The target was a phosphoribosyltransferase family protein from Larsenimonas rhizosphaerae, possibly a single domain of it. Its site spanned helices and loops in which arginines flanked a cluster of aromatic side chains. The binder was a 66-residue minibinder.

Target sequence: MKQPLPMDHVFSPFLYDEDIAWLIVRFKHHADFRAGHNLFRLLEGHLYKVSDADSPALLPVPSHVSRCRERGFDPVCWLAQRVARRLAWPLLEAHKRRATPRQQQLTRAGRVKNQRQVFEVPDMTGKTVWLFDDVMTTGATLGSLAQACRARGACRVNALTLARTPASHESASMAAPPRRTP

Starting binder: MLRDFDEEELEEFFRAFSRFLDDADDHTVESFVARNPQYSKEQVLRLFQEHPDEFDRRFDEADARR

Predicted structure:
Amino acid sequence: MKQPLPMDHVFSPFLYDEDIAWLIVRFKHHADFRAGHNLFRLLEGHLYKVSDADSPALLPVPSHVSRCRERGFDPVCWLAQRVARRLAWPLLEAHKRRATPRQQQLTRAGRVKNQRQVFEVPDMTGKTVWLFDDVMTTGATLGSLAQACRARGACRVNALTLARTPASHESASMAAPPRRTP
Amino acid sequence: MLRDFDEEELEEFFRAFSRFLDDADDHTVESFVARNPQYSKEQVLRLFQEHPDEFDRRFDEADARR
């Protein structure tokens, strides 16, 4: 039996198609300023649909430290800060827990196959939070972060991504339809 | 260690950025630094994260000129 995602709502206005993928690759891997700006403006046009009376907060998925060091910047954080400013929402911070030497050995030896990521999040008692990532595929990363937020007391956990792959069809009924402009 | 830019340095940077948006086909940080070697990649990426409104305004201005 497939378990449902632990988010109450998922909003992903775009499909991860060739055009969106090209912009994401240019931005994340080539620090293409225009690509980053275009991605934000595309997402910004949909942000009126997530407006909410509950005064929620935005929590970006933390980037892997080695990838941020290689790039010189954090693309998810870059988008999240603009999104939070446009919505007038507080921007929260999560951290990945460092794998222990034993955990690293078990993974390299192939003895642990479906290891979930472990996140450290602030106290979420009574909070509504919107998780943010650029692309949702299976939802596994967002689901792990959502579980961490609920373990710290979050009342509601939603997700906002720029795009989703077709593999996330089971979550799509909760999101607004993709924007389709020629 | 990177130091903060003063107002004059920021204005000079953003004038260079506006020219870059108009002149370059490739808008990557590598292309910018190649055209503006007085700046390091680290400095440019820091400004890109720290000054979101000014970058967005310069993009809007460049688009309006097209």
């Amino acid at each position: 039996m497939k378990q449902p995602l632990p988010m109450d709502h998922v909003f992903s206005p775009f499909l991860y198609d060739e055009d969106i993928a090209w912009l994401i690759v240019r931005f994340k891997h080539h620090a293409d300023f225009r690509a980053g700006h275009n991605l934000f403006r595309l997402l910004e046009g949909h942000l009126y649909k997530v407006s909410d009376a509950d005064s929620p907060a935005l929590l970006p998925v933390p980037s892997h430290v080695s990838r941020c060091r290689e790039r010189g910047f954090d693309p998810v954080c870059w988008l999240a800060q603009r999104v939070a400013r446009r919505l007038a929402w507080p921007l929260l911070e999560a951290h990945k827990r460092r794998a222990t030497p034993r955990q690293q050995q078990l993974t390299r030896a192939g003895r642990v196959k479906n290891q979930r990521q472990v996140f450290e999040v602030p106290d979420m008692t009574g909070k509504t939070v919107w998780l943010f990532d650029d692309v949702m595929t299976t939802g596994a990363t967002l689901g792990s972060l959502a579980q961490a937020c609920r373990a710290r007391g979050a009342c509601r956990v939603n997700a906002l991504t720029l795009a989703r792959t077709p593999a996330s069809h089971e979550s799509a009924s909760m999101a607004a339809p993709p924007r389709r402009t020629p | 260690m990177l130091r903060d830019f003063d107002e004059e340095e920021l204005e000079e940077f953003f004038r260079a950025f506006s020219r870059f948006l108009d002149d370059a086909d490739d808008h990557t940080v590598e292309s910018f630094v190649a055209r503006n070697p007085q700046y390091s990649k680290e400095q440019v990426l820091r400004l890109f994260q720290e000054h979101p409104d000014e970058f967005d305004r310069r993009f809007d201005e460049a688009d309006a000129r097209r």

At the start, several hydrophobic binder residues surrounded the target's Phe33, binder aspartates paired with target arginines, and two backbone hydrogen bonds joined the chains. All structures and binding effects were computed rather than measured, so each ranking is a prediction.

## Round 1

With methionine in place of Phe20 and tyrosine in place of Asp56, the binder ranked worse than the start. Met20 only grazed the target's Phe33, where the ring had packed. Tyr56 traded a salt bridge to target Arg82 for packing on His37, Phe40, Arg41 and Arg82, and binder Asp26 lost its bridge to target Arg26. Neither swap was tested alone.

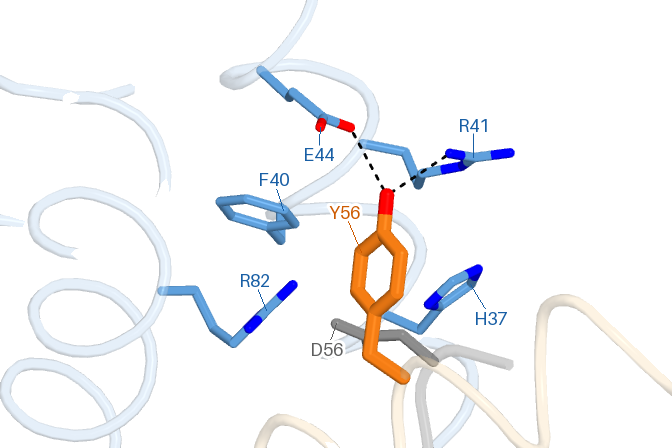
Tyrosine (orange) in place of Asp56 (gray), with target His37, Phe40, Arg41 and Arg82 (blue). Dashes in these pictures mark polar contacts in a single prediction; the text counts only contacts that most of the models share.

## Round 2

Alanine in place of both Val29 and Asp56 ranked better and became the working design. Ala29, in helix 2, kept the backbone hydrogen bond to target Ala31 and the packing on Phe33, while Ala56 gave up the Arg82 bridge. Binder Leu45 now reached target Phe33 as Phe20 lost it, and binder Gln49 hydrogen-bonded to target Gln81. Smaller side chains may have let the binder settle differently, though neither swap could be credited individually.

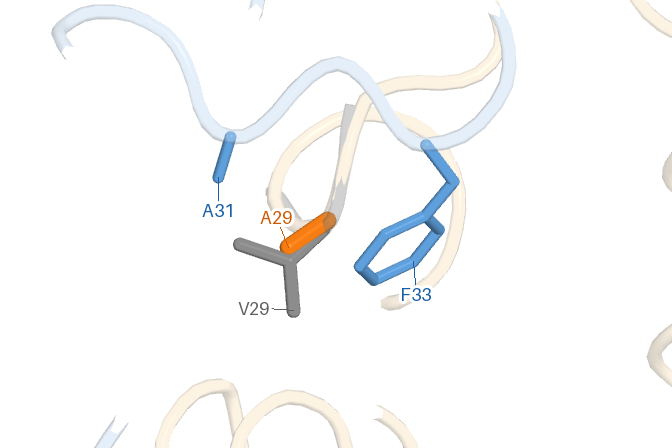
Alanine in place of Val29, with target Ala31 and Phe33.

## Round 3

Glycine in place of Ala29, together with serine in place of Asp60, ranked far worse. No reliable binding mode was predicted. The swaps removed a methyl group that had rested on target Phe33 and a carboxylate that had paired with Arg41. Glycine may also have loosened helix 2.

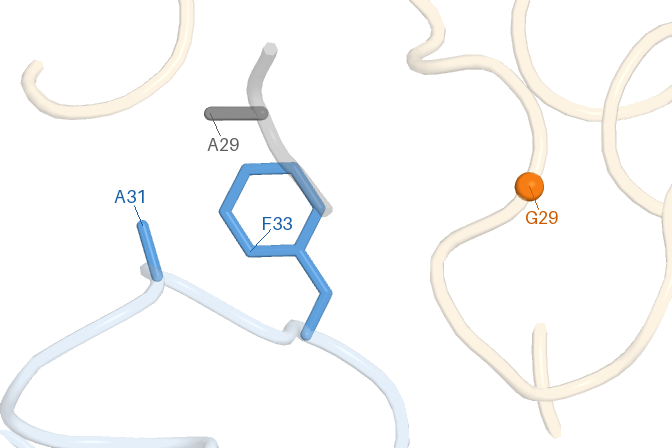
Glycine in place of Ala29, overlaid on the earlier pose, with target Ala31 and Phe33.

## Round 4

A variant with methionine in place of His27 and serine in place of Thr28 ranked worse. In this binder loop, Met27 preserved the backbone hydrogen bond to target Phe33 and the packing on Arg34. Ser28 merely brushed target His30 and Asp32, which threonine had packed against, and binder Leu45 slipped off Phe33.

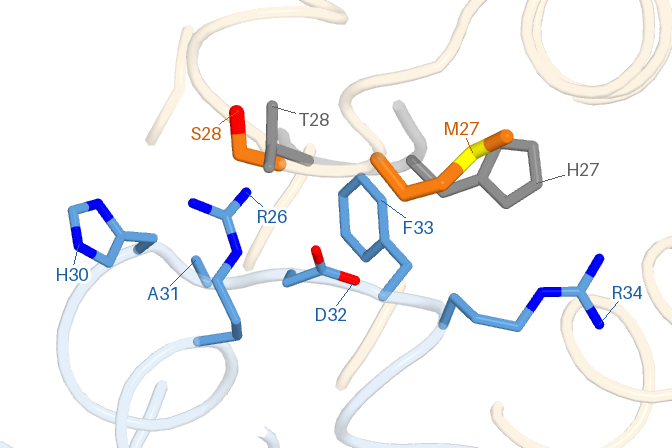
Methionine in place of His27 and serine in place of Thr28, with target His30, Asp32, Phe33 and Arg34.

## Round 5

On its own, serine in place of Thr28 left the ranking about level. The packing on target His30 and Asp32 faded again, so it appeared dispensable. This pointed to Met27, alone or in combination, as the previous round's liability.

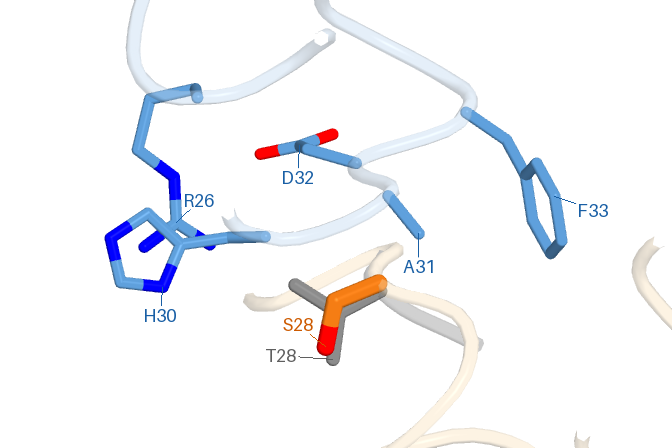
Serine in place of Thr28, with target His30, Ala31 and Asp32.

## Round 6

Lysine in place of Phe48 and glycine in place of Asp53 ranked far worse, and the complex could not be modelled with confidence. Phe48, in helix 3, had nestled among target Phe27, Phe33, Phe73 and Trp78, a likely poor setting for a charge. Asp53 had bridged to target Arg82 and Arg85, so either loss could have mattered.

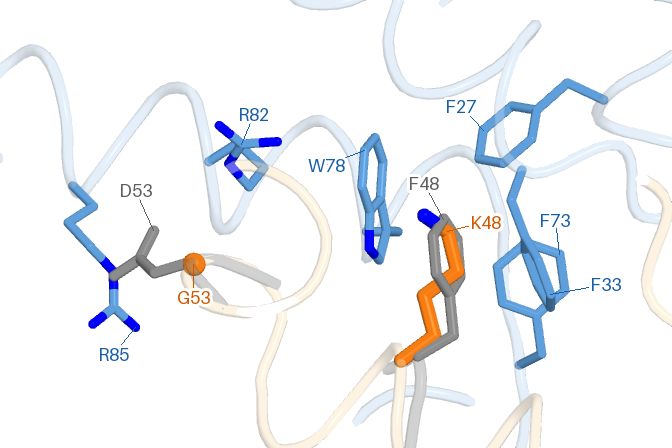
Lysine in place of Phe48 and glycine in place of Asp53, overlaid on the earlier pose, with target Phe33, Trp78, Arg82 and Arg85.

## Round 7

The ranking hardly moved with glutamate in place of Asp60. The longer acid made only glancing contact with target His37 and Arg41, suggesting that the original salt bridge to Arg41 contributed little.

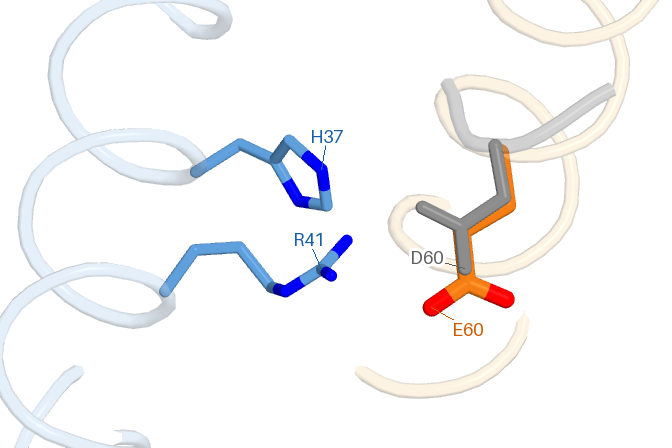
Glutamate in place of Asp60, with target His37 and Arg41.

## Round 8

Tyrosine in place of Phe48 ranked far worse. One added hydroxyl was enough to leave the binder's placement uncertain. The target's aromatic pocket probably offered that group too little room or no hydrogen-bond partner.

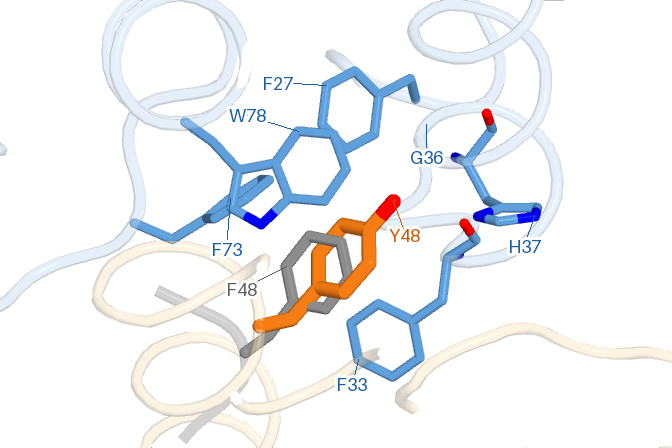
Tyrosine in place of Phe48, overlaid on the earlier pose, with target Phe27, Phe33, Gly36, Phe73 and Trp78.

## Round 9

With glutamine in place of Asp63, the design ranked far worse. The aspartate, in helix 4, had formed a salt bridge with target Arg34, whereas the neutral amide found no lasting partner. This charge pair apparently mattered much more than the one at position 60.

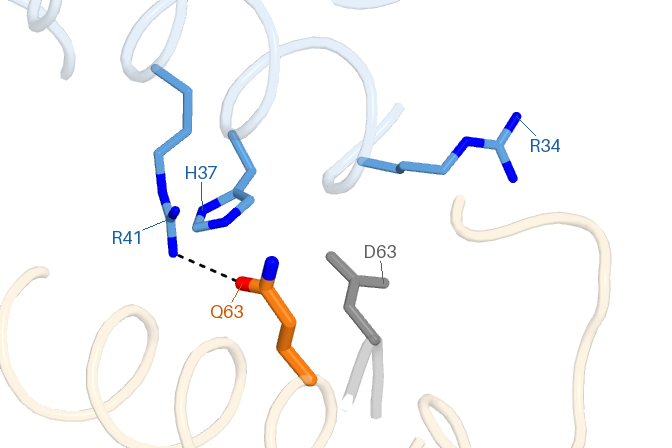
Glutamine in place of Asp63, with target Arg34, His37 and Arg41.

## Round 10

Combining tyrosine in place of Phe17 with valine in place of Glu50 ranked far worse. No dependable pose emerged. Phe17 had packed on target Phe33 from helix 1, while Glu50 had no consistent target contact. A hydroxyl at the hydrophobic interface was the more obvious suspect, but valine could also have weakened helix 3.

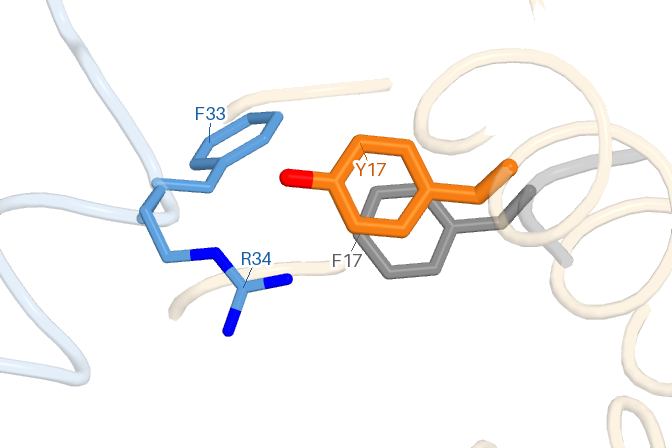
Tyrosine in place of Phe17, overlaid on the earlier pose, with target Phe33 and Arg34.

## Round 11

Isoleucine in place of Pro52 ranked about the same as the working design. It retained proline's packing on target Trp78 and Arg82 and added Gln81, without evident benefit.

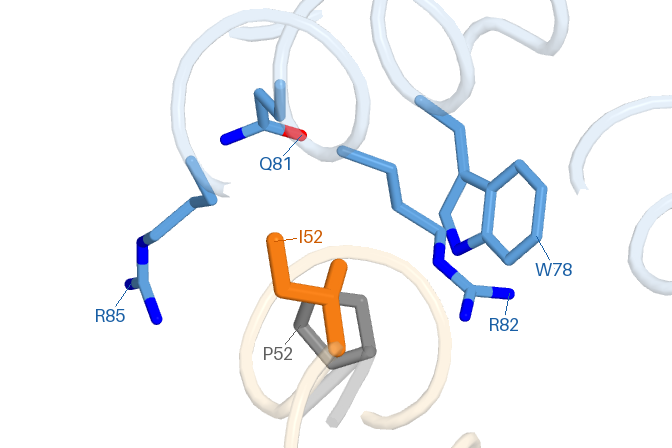
Isoleucine in place of Pro52, with target Trp78, Gln81 and Arg82.

## Round 12

Lysine in place of Arg46 and phenylalanine in place of Asp60 made little difference to the ranking. Neither side chain at position 46 engaged the target steadily. Phe60 replaced the salt bridge with packing on target His37 and Arg41, again suggesting that this position did not need a charge.

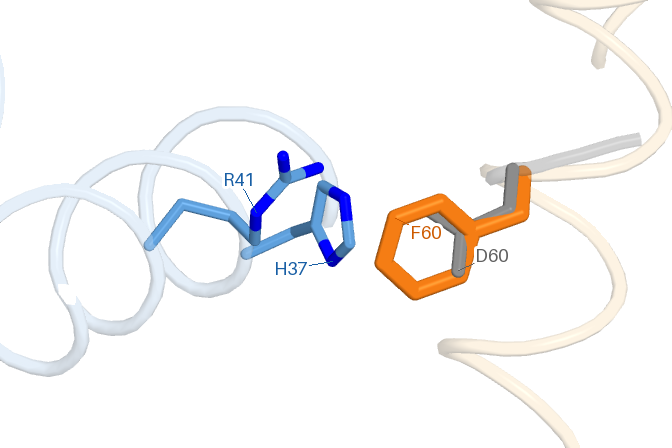
Phenylalanine in place of Asp60, with target His37 and Arg41.

## Round 13

The design carrying phenylalanine in place of Leu45 and isoleucine in place of Pro52 ranked far worse. Phe45 kept target Phe73 but left Phe33 for Ala31 and Gly72, and Ile52 packed only on Arg82. Binder Phe48 lost target Phe73, and binder Gln49 lost its bond to Gln81. Since Ile52 alone had been tolerated, the bulkier ring at 45 probably disturbed its neighbours.

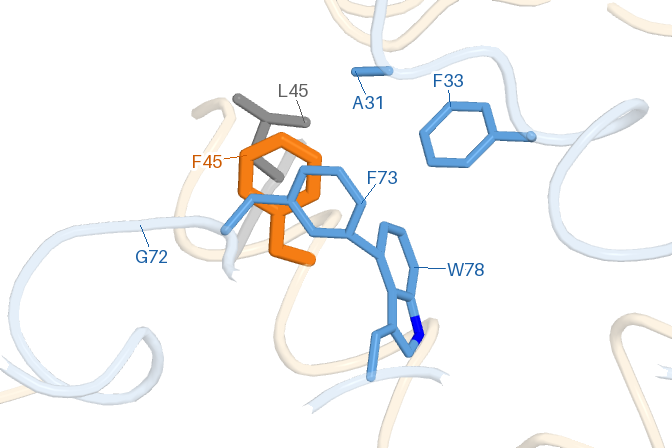
Phenylalanine in place of Leu45, with target Ala31, Phe33, Gly72 and Phe73.

## Round 14

Leucine in place of both His27 and Phe59 ranked far worse, yielding no trustworthy complex. His27 had lain against target Arg34, and Phe59 against Phe33, Arg34 and His37. Branched side chains may have fitted these surfaces less well than flat rings, although the two effects were not separated.

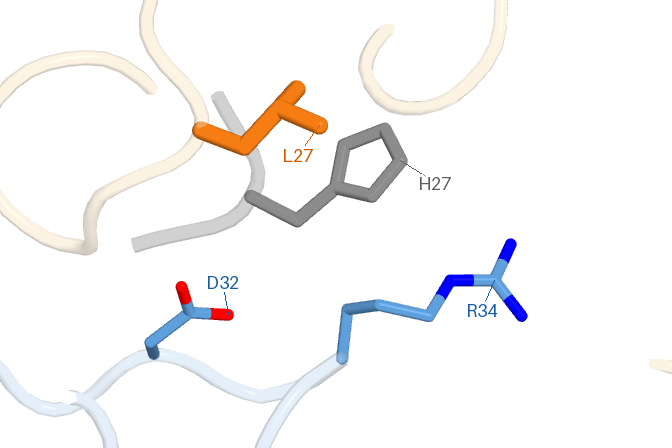
Leucine in place of His27, overlaid on the earlier pose, with target Asp32 and Arg34.

## Round 15

Arginine in place of Glu42 ranked better, and this variant became the working design. Neither residue made stable contact with the target from this position in helix 3. Elsewhere, binder Thr28 gained packing on target Ala31, and binder Gln49 on target Cys68. The effect was presumably indirect, and the contacts did not reveal how it arose.

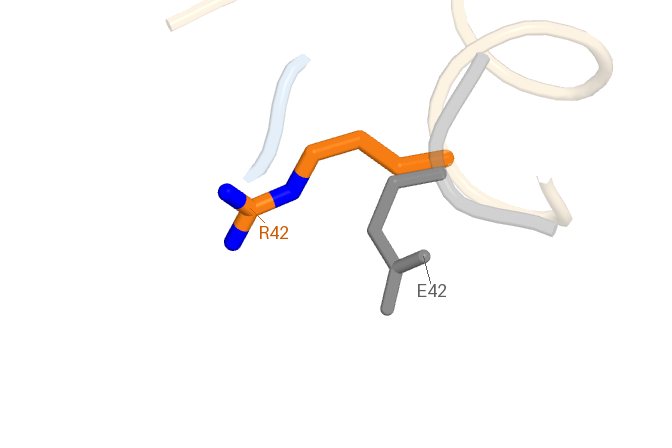
Arginine in place of Glu42, with no target residue near enough to be drawn.

## Round 16

With tyrosine in place of Phe48 and isoleucine in place of Phe59, the binder ranked far worse. Its position on the target was unresolved. Both original rings had packed on target Phe33, but Tyr48 alone had already caused a similar drop, so the effect of Ile59 remained unknown.

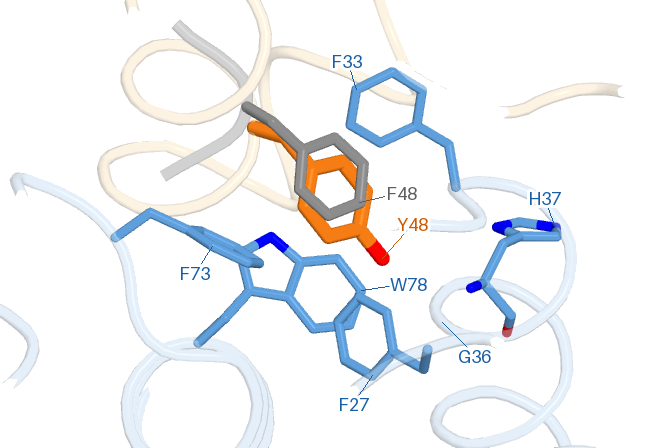
Tyrosine in place of Phe48, overlaid on the earlier pose, with target Phe27, Phe33, Phe73 and Trp78.

## Round 17

Tryptophan in place of Ala29 and isoleucine in place of Phe48 ranked far worse. Trp29 packed on target Ala31 but lost the backbone hydrogen bond and the contact with Phe33. Ile48 kept Phe33 and a hydrogen bond between its backbone and Trp78, but no longer packed on Phe27, Phe73 or Trp78. Binder Phe20 and Phe55 moved onto target Phe33, evidently without compensating for what may have been crowding at 29 and an underfilled pocket at 48.

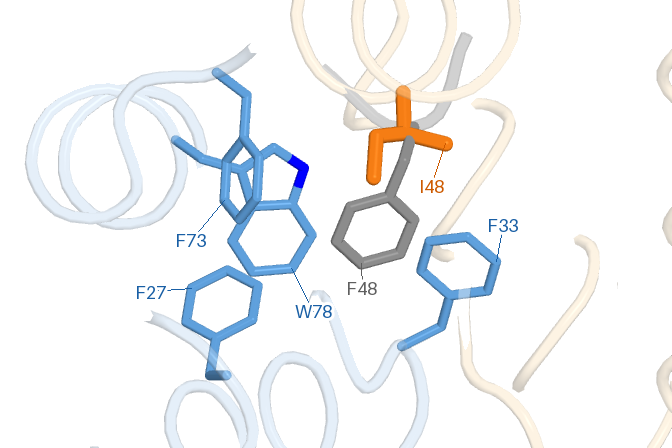
Isoleucine in place of Phe48, with target Phe27, Phe33, Phe73 and Trp78.

## The final design and the target's preferences

The best design carried alanine in place of Val29 and Asp56, and arginine in place of Glu42. It ranked far better than the start, with a confidently predicted interface.

Final binder: MLRDFDEEELEEFFRAFSRFLDDADDHTAESFVARNPQYSKRQVLRLFQEHPDEFARRFDEADARR

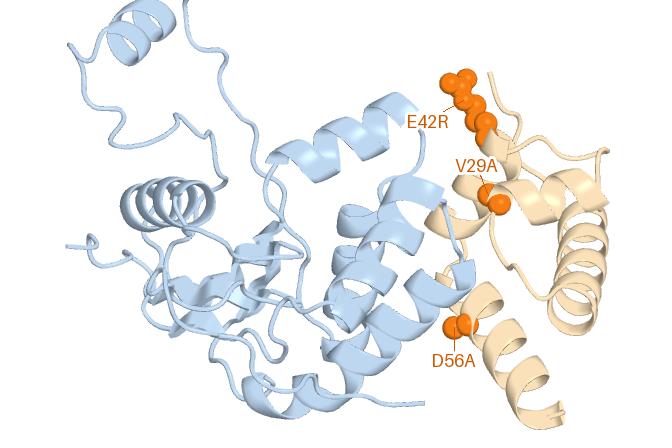
The final complex, with the target pale blue, the binder pale orange and side chains that differ from the start as orange spheres.

The predictions favored a hydrophobic shell around target Phe33, supplied by binder Phe17, Ala29, Val44, Leu45, Phe48 and Phe59. Position 48 was best served by phenylalanine in the aromatic pocket, and position 63 by an acid facing target Arg34. Binder His27 and Ala29 provided the backbone hydrogen bonds, and Gln49 bonded to target Gln81 and the backbone of Asp74. Positions 28, 52 and 60 tolerated some variation, and Asp56 was dispensable.

The clearest swaps to avoid were tyrosine at 48 and a neutral amide at 63. Evidence from paired swaps also argued, less firmly, against a ring at 45, glycine or tryptophan at 29, tyrosine at 17, and replacing His27 or Phe59 with aliphatic side chains.